Biochemist: The target is a nucleoside 2-deoxyribosyltransferase-like protein from Paenibacillus: MLSVIVLGFRMEDVVNIPEIAWAFPDTSASSSLSGREYALIVDKMVDQADVVLVNLQRTGFSCTEVVVMHQAFKQHKFILGVGVQASEPLIDSFVSKQVVELSSAIQHMQKHYMLISQS

The starting nanobody, numbered sequentially, is: QVQLQESGGGLVQPGGSLRLSCAASGRIFYIQLISWFRQAPGKEREFVAVALWTWGIEFYADSVQGRFTVSRDDAKNTVYLQMNSLKPEDTAVYYCAILVISLSGEGTLYWGQGTQVTVSS

Co-folded model of the target and the binder:
């Protein structure tokens, strides 16, 4: 099971892939948990994540998204960016690999993390 | 729309055990996390437990660590809270909550109605 944090895509964009567990840490419902408990949950999500998938083809990143990317960067997690981030050099500096479109990102994850045999 | 029904509360003596159930019904697309909260009279709601099982994440409040366990039955869309070694300070109304992610990526937190747990000699 591959654990993937999703930033800036909708659930319908990433499709249901049985071998991937998705998490969407930046959700409006988080206000029902105290900020402290939610911060601890997000911290554990980053600790357990195999990949952080980020949509770079947009303007404006939330505080949650930036915190997740920074924590993932500090922990040497693979951050897979889709598109080009033209206006935010710091965000670009966190990204491990960029691809042009979401289908290429999904293919990369399937090829490198979900292959049964390499030998 | 998701509806949650809690059950399994009641009166128990100190040191006893109870198992709470939270049955989910309705249209459920993607459950991101499942959590339990409790609220004693005159106090604010407090966190009890949270689980993201496909992620291997389980997190408990310090006051219940080692005594309470969250589990699930996927076939029944039901979440459980096993409460062992109950203490009078565990007396509260217990609520389950489920964070569901829609196709559009919006998260909605659904709450049950609550079930009373009373620990008294």
């Amino acid at each position: 099971m591959l654990s993937v944090i999703v930033l800036g895509f909708r659930m319908e964009d990433v499709v249901n892939i049985p071998e991937i567990a998705w998490a969407f840490p930046d959700t409006s419902a988080s206000s029902s948990l105290s900020g402290r408990e939610y911060a601890l949950i997000v911290d554990k999500m980053v600790d357990q994540a195999d990949v952080v998938l980020v949509n770079l083809q947009r303007t404006g990143f939330s505080c949650t998204e930036v915190v997740v990317m920074h924590q993932a960067f500090k922990q040497h997690k693979f951050i897979l960016g889709v598109g080009v981030q033209a206006s935010e050099p710091l965000i670009d500096s966190f990204v491990s690999k960029q691809v042009v479109e979401l289908s290429s990102a999904i293919q990369h994850m399937q090829k490198h993390y979900m292959l049964i045999s390499q030998s | 729309q998701v509806q949650l029904q809690e059950s399994g509360g009641g009166l128990v003596q100190p040191g006893g055990s109870l198992r709470l159930s939270c049955a989910a019904s309705g249209r459920i697309f993607y459950i991101q996390l499942i959590s339990w909260f409790r609220q004693a009279p005159g106090k604010e709601r407090e966190f009890v437990a949270v689980a993201l099982w496909t992620w291997g994440i389980e997190f408990y409040a310090d006051s219940v660590q080692g005594r309470f366990t969250v589990s699930r039955d996927d076939a029944k869309n039901t979440v459980y809270l096993q409460m062992n070694s109950l203490k009078p300070e565990d007396t509260a109304v217990y609520y389950c909550a489920i964070l569901v992610i829609s196709l559009s990526g919006e998260g909605t937190l659904y709450w049950g109605q609550g079930t009373q747990v009373t620990v008294s000699s």

Structural biologist: Every structure and binding effect here is computed, not measured.

Biochemist: What does Y30K/Q32R do? In CDR1, Tyr30 packs on target Met11 and Trp22, and Gln32 on Ala23, Phe24 and Met45. They hydrogen-bond to the Trp22 and Phe24 backbones, respectively.

Structural biologist: The modelled interaction gets much weaker, and no reliable pose emerges. Positive charges probably suit this largely nonpolar patch badly.

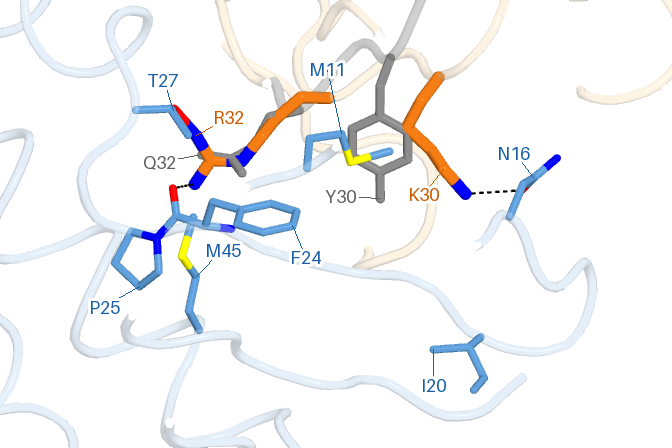
Y30K/Q32R near target Met11, Phe24 and Met45, with old side chains gray, new ones orange and target residues blue. Each close-up shows one of several predicted models, with close polar atoms joined by dashes; the text counts only contacts that most of the models share.

Biochemist: And F59I/L99K? Phe59 in CDR2 rests on target Leu40 and Lys44, while Leu99 in CDR3 grazes Thr27 and Ala29.

Structural biologist: It is a poorer predicted binder. Ile59 adds target Ile41 and Lys99 forms a salt bridge with Asp26, but binder Gln32 loses Ala23. Burying lysine may cost more than the bridge repays.

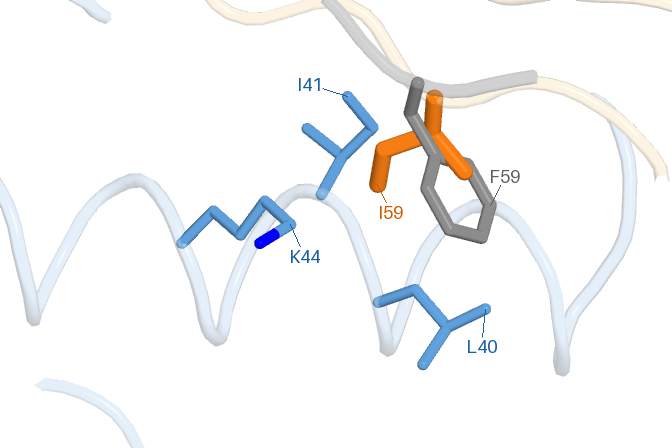
F59I beside target Leu40, Ile41 and Lys44.

Biochemist: What about I28T/E106D, where neither original residue steadily touches the target?

Structural biologist: Predicted binding is essentially unchanged. The replacements make no lasting contact either, which probably explains it.

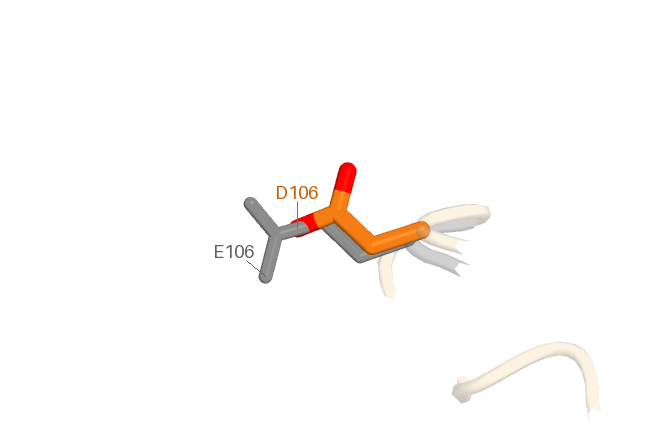
E106D, with no target residue close enough to draw.

Biochemist: I101T/L103P changes CDR3. Ile101 packs on target Phe24, while Leu103 packs on Glu12 and makes backbone hydrogen bonds with Met11 and Glu12.

Structural biologist: The modelled interaction weakens. Thr101 only brushes target Met11, and Pro103 keeps just the Glu12 bond. Losing nonpolar cover on Phe24 may contribute.

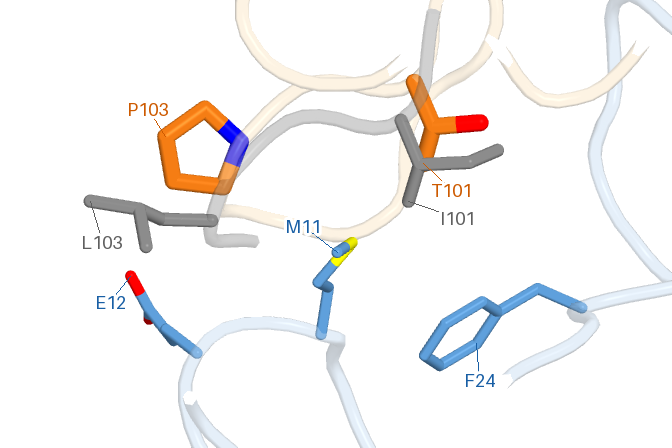
I101T/L103P near target Met11, Glu12 and Phe24.

Biochemist: How does F59W/S104Q fare? Phe59 lies on target Leu40 and Lys44, and Ser104 skims Arg10 and Met11.

Structural biologist: The prediction hardly moves. Trp59 trades target Leu40 for Ile41, which binder Val50 loses, and Gln104 stays peripheral. The larger ring seems merely to redistribute packing.

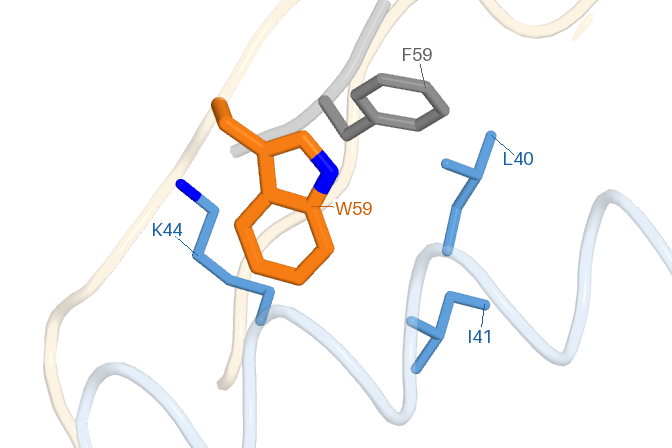
F59W beside target Leu40, Ile41 and Lys44.

Biochemist: And F29Y/S102L? Phe29 packs on target Met11, which Ser102 just grazes.

Structural biologist: Predicted binding stays level. Tyr29 has no steady contact and Leu102 still only grazes, so that Phe29 packing looks dispensable.

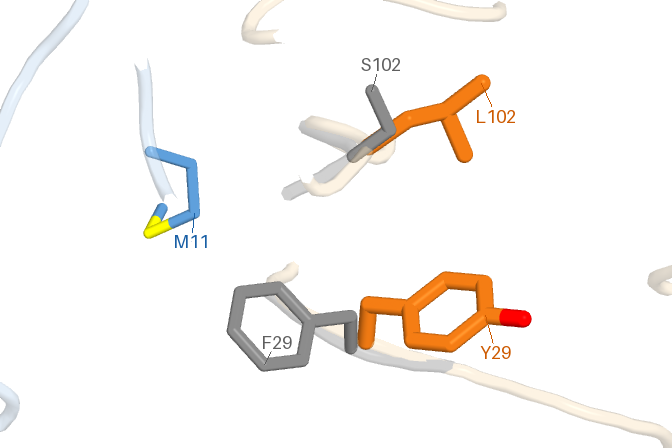
F29Y/S102L near target Met11.

Biochemist: What of L52Y/L99I? Leu52 in CDR2 sits against target Met45, and Leu99 lightly meets Thr27 and Ala29.

Structural biologist: This variant is a much poorer predicted binder, with no dependable pose. Tyrosine may be too bulky there, or branching at 99 may disturb CDR3.

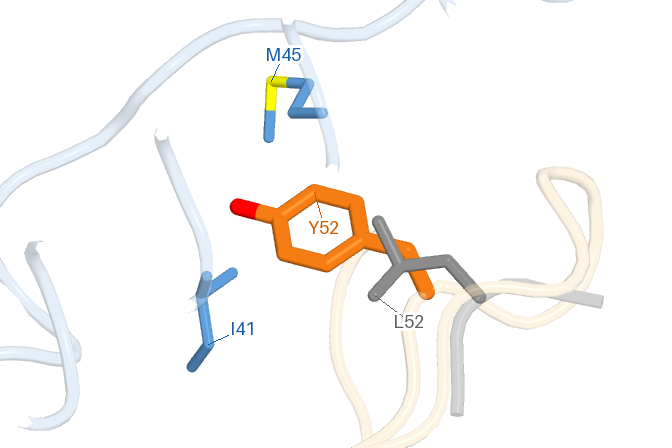
L52Y near target Ile41 and Met45.

Biochemist: In I57G/G107F, Ile57 starts out packed on target Gln48, and Gly107 brushes Thr27, Ser28 and Ala29. What happens?

Structural biologist: The modelled interaction becomes far weaker, and the binder cannot be placed confidently. Glycine removes a packing side chain, while phenylalanine may crowd the target loop.

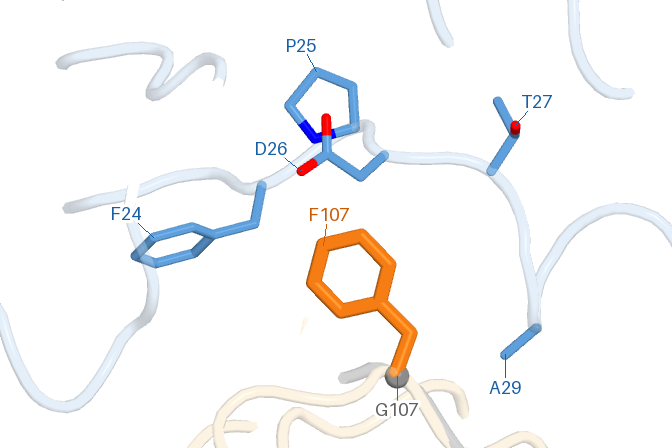
G107F beside the target loop from Phe24 to Ala29.

Biochemist: And T54S/I57Y/L103V/G107R? Thr54 skims target Met1 and Ala21, Ile57 meets Gln48, Leu103 bonds to the Met11 and Glu12 backbone, and Gly107 borders Thr27.

Structural biologist: Predicted binding is much weaker. Ser54 bonds to the target's Trp22 backbone, Tyr57 keeps Gln48, and Arg107 gains Phe24 and a salt bridge with Asp26. Val103, however, loses the backbone bonds, which may outweigh those gains.

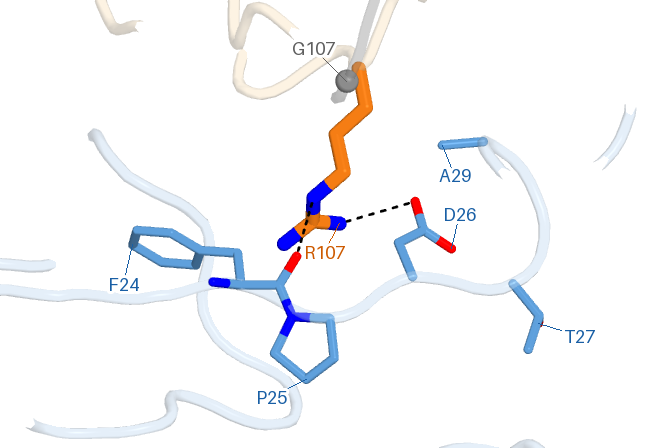
G107R near target Phe24, Asp26 and Thr27.

Biochemist: What about T54S/F59I, with Thr54 grazing target Met1 and Ala21, and Phe59 on Leu40 and Lys44?

Structural biologist: The modelled interaction gets stronger, and this becomes the template. Ser54 only skims target Ala21, while Ile59 adds Ile41, plausibly fitting that helix well. Binder Gln32 gains a hydrogen bond to Thr27, and framework Phe37 and Phe47 reach target Ser32 and Leu33. Both mutations appeared in poorer variants, so their companions evidently matter.

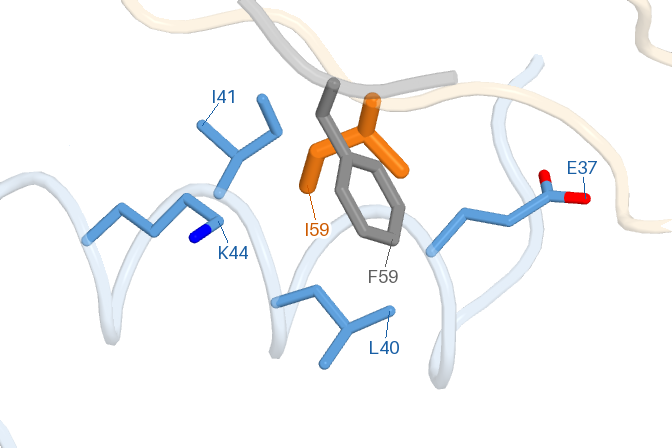
F59I against target Glu37, Leu40, Ile41 and Lys44.

Biochemist: How does Y30W/S54N/L103I/L109P compare? Tyr30 holds target Met11 and Trp22, Ser54 skims Ala21, Leu103 pairs with Met11 and Glu12, and Leu109 covers Ser31 and Ser32.

Structural biologist: It is a far poorer predicted binder. Trp30 spreads onto target Val14, Val15 and Asn16, Asn54 stays marginal, Ile103 moves to Gly8 and Phe9, and Pro109 to Ala29. Hydrogen bonds to the target's Trp22, Met11, Glu12, Thr27 and Ser30 vanish, and the new packing apparently cannot compensate.

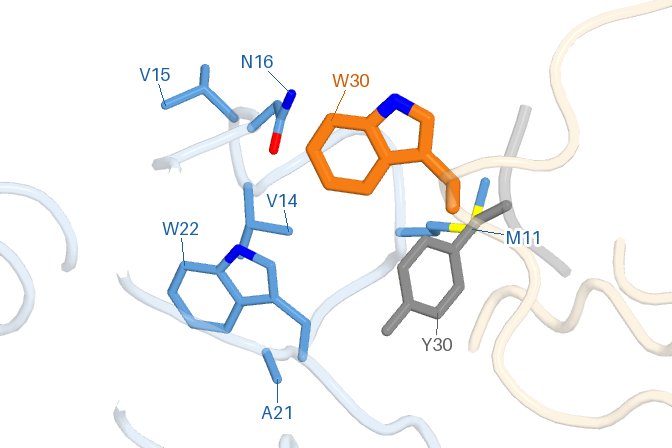
Y30W near target Met11, Val14, Val15, Asn16 and Trp22.

Biochemist: And Y30V/L52M? Tyr30 packs on target Met11 and Trp22, bonding to the latter's backbone, and Leu52 touches Met45.

Structural biologist: Here the modelled interaction is weaker. Met52 adds target Gln48, but Val30 keeps only Met11, the pose shifts, and the recent Gln32 and framework gains disappear. Valine probably lacks tyrosine's reach and certainly lacks its hydroxyl.

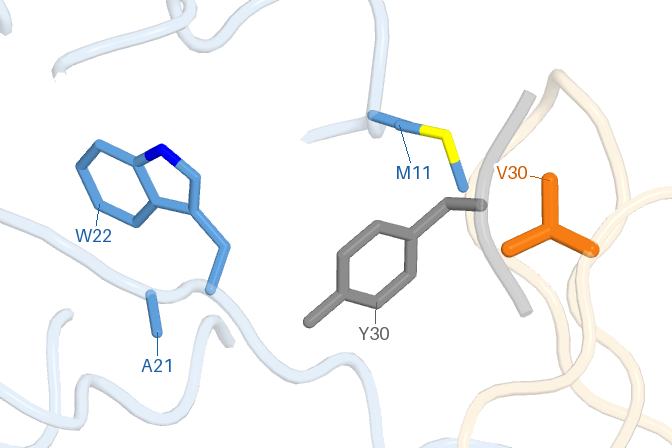
Y30V near target Met11, Ala21 and Trp22.

Biochemist: What does V50F/S54R/I57M/G107T do? Val50 packs on target Leu33 and Ile41, Ser54 skims Ala21, Ile57 meets Lys44 and Gln48, and Gly107's backbone bonds to Ser30.

Structural biologist: Predicted binding weakens. Phe50 adds target Glu37, Arg54 packs on Ala21, Met57 keeps both partners, and Thr107 swaps the Ser30 bond for Thr27 packing. Binder Trp55 loses Trp22 and the framework contacts rearrange, suggesting that the added bulk upsets the fit.

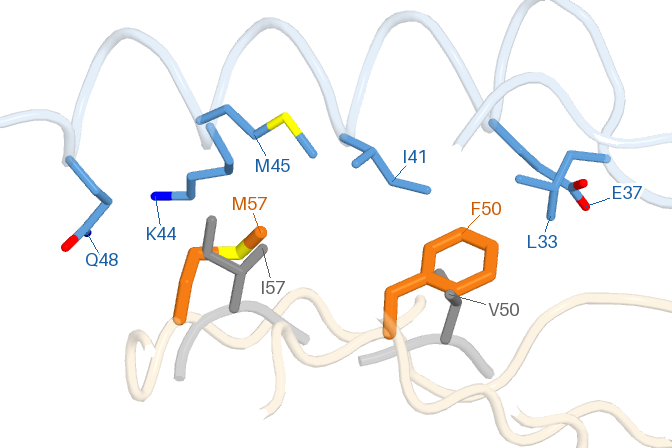
V50F/I57M along target Leu33, Glu37, Ile41, Lys44 and Gln48.

Biochemist: And W55S/L103N? Trp55 nestles among target Ser3 to Ile5, Ala21 to Ala23, Met45, Gln48 and Ala49. Leu103 pairs with the Met11 and Glu12 backbone.

Structural biologist: The modelled interaction is far weaker, without a trustworthy pose. Serine would leave that pocket largely empty, though Asn103 may share the blame.

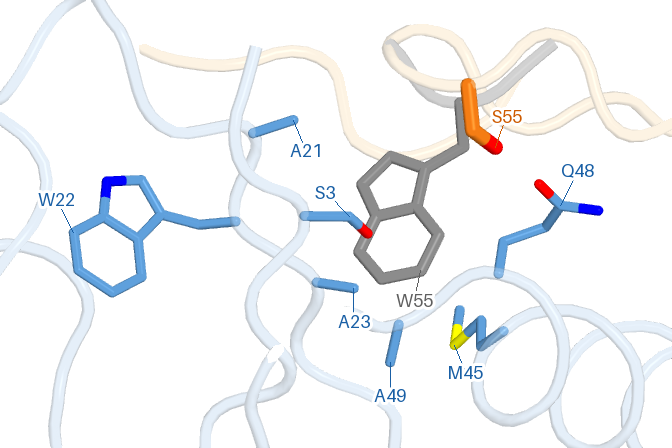
W55S near target Ser3, Trp22, Met45 and Ala49.

Biochemist: What does L52Y/L99I do on this template, where Leu52 packs on target Met45 and Leu99 on Ser30?

Structural biologist: Again it is a much poorer predicted binder. Tyr52 keeps target Met45 and Ile99 moves to Ala29, but the pose shifts, and binder Val50, Gly107 and Trp111 lose contacts. Crowding is plausible, though the two mutations remain unseparated.

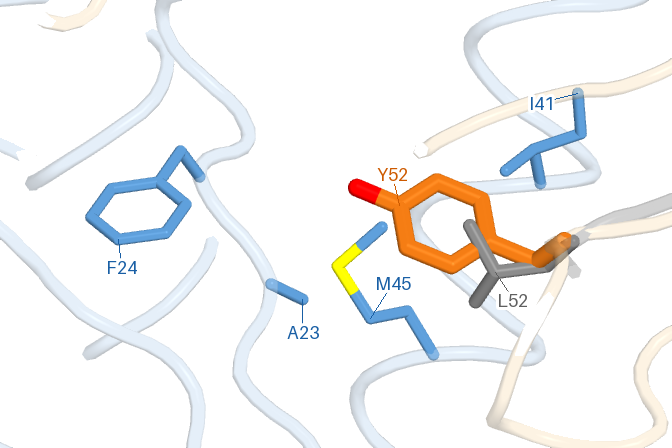
L52Y among target Ala23, Phe24, Ile41 and Met45.

Biochemist: And Y30P/I59P/L99V/S102K? Tyr30 holds target Met11 and Trp22, Ile59 covers Leu40, Ile41 and Lys44, Leu99 meets Ser30, and Ser102 grazes Met11.

Structural biologist: Predicted binding is far weaker, and no convincing pose appears. The prolines remove useful side chains and may distort the binder's backbone.

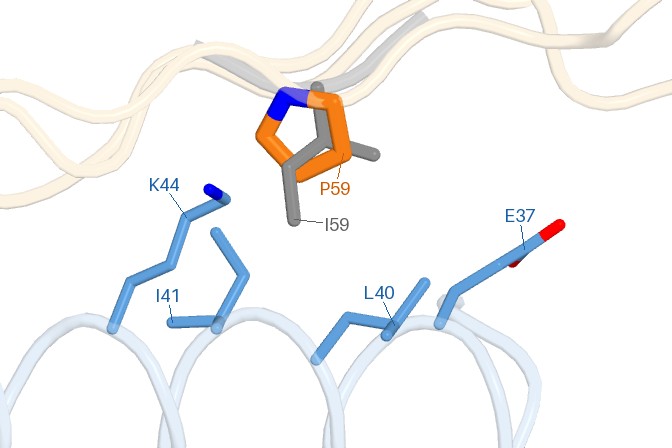
I59P laid onto the template's pose, near target Leu40, Ile41 and Lys44.

Biochemist: How about W55F/L99Q? Trp55 occupies the pocket between the target's strands and Met45, and Leu99 rests on Ser30.

Structural biologist: That gives a better predicted binder and the new template. Phe55 keeps all of tryptophan's partners, while Gln99 has no steady contact. Binder Leu33 gains target Ile41 and Ile57 gains Met45, though Tyr30, Gln32 and Phe37 give up some contact. The smaller ring may seat more comfortably, but the contacts don't settle it.

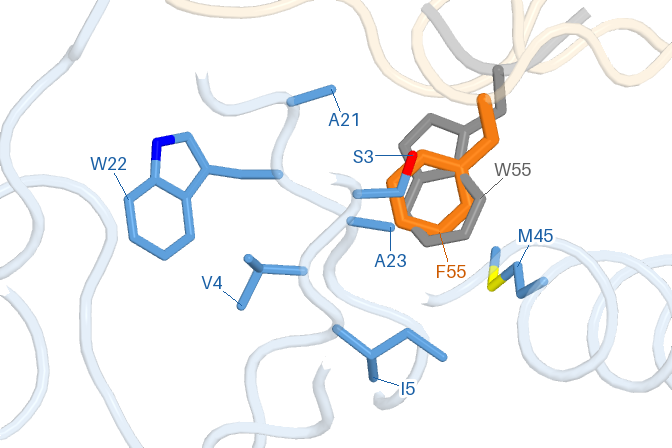
W55F among target Ser3 to Ile5, Ala21 to Ala23 and Met45.

Biochemist: And I31T/I34T/L103P/G107A? Ile31, Ile34 and Gly107 currently lack steady target contact, while Leu103 pairs with the Met11 and Glu12 backbone.

Structural biologist: The modelled interaction strengthens, so all four carry forward. Neither threonine makes steady contact. Pro103 keeps both backbone partners this time, and Ala107 packs on target Thr27 and bonds through its backbone to Ser30. Binder Gln32 regains its Thr27 bond. CDR3 may be stiffened in a useful shape, but no single mutation can be credited.

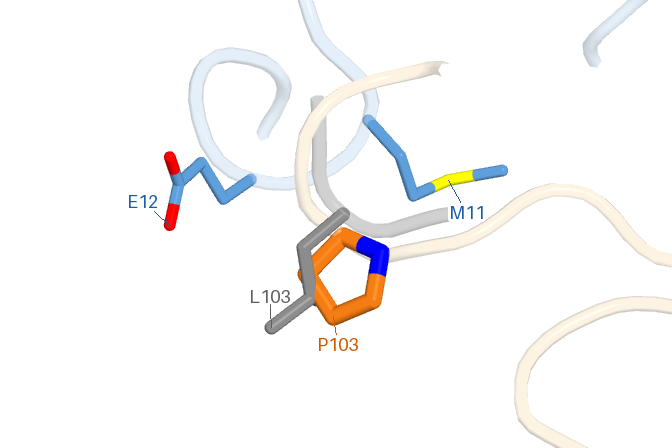
L103P beside target Met11 and Glu12.

Biochemist: What about Y30D/F55G? Tyr30 packs on target Met11 and Phe24 and bonds to the Trp22 backbone, and Phe55 fills the pocket by Met45.

Structural biologist: It is a far poorer predicted binder, with no credible pose. Removing both rings presumably empties the pocket and puts a charge against nonpolar surface.

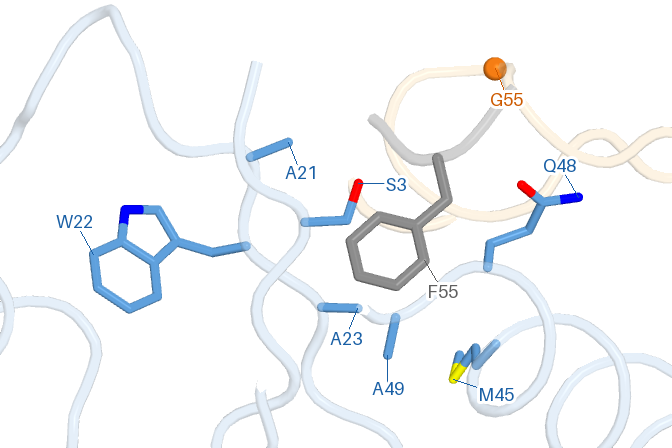
F55G laid onto the template's pose, near target Ser3, Trp22, Met45 and Ala49.

Biochemist: Which design comes out best overall?

Structural biologist: The one carrying I31T/I34T/T54S/W55F/F59I/L99Q/L103P/G107A, a far better predicted binder than the start: QVQLQESGGGLVQPGGSLRLSCAASGRIFYTQLTSWFRQAPGKEREFVAVALWSFGIEIYADSVQGRFTVSRDDAKNTVYLQMNSLKPEDTAVYYCAIQVISPSGEATLYWGQGTQVTVSS

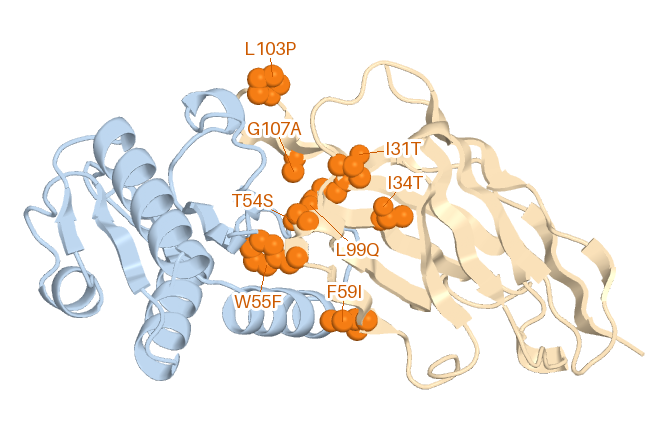
The final complex, with the target pale blue, the binder pale orange and mutated side chains as orange spheres.

Biochemist: So what does this target want?

Structural biologist: The predictions favor an aromatic ring at binder position 55, in the pocket between the target's strands and Met45. Medium-sized aliphatic residues at 50, 52, 57 and 59 cover the helix from target Leu40 to Gln48. Binder Tyr30, Gln32 and Ser54 hydrogen-bond to the target backbone at Trp22 and Phe24.

In CDR3, they favor nonpolar Ile101, backbone pairing of 103 with target Met11 and Glu12, and a small residue at 107. Ala107, Gln99 and Leu109 line the target loop from Thr27 to Ser32, with Gln99 hydrogen-bonding there in the final model, and framework aromatics cover target Ser32 and Leu33.

Since mutations always came in groups, the warnings are inferences. Avoid emptying the pocket, replacing binder Tyr30, enlarging 50, 52 or 107 much, or trading backbone hydrogen bonds for extra packing. Neither variant with a salt bridge to target Asp26 improves predicted binding.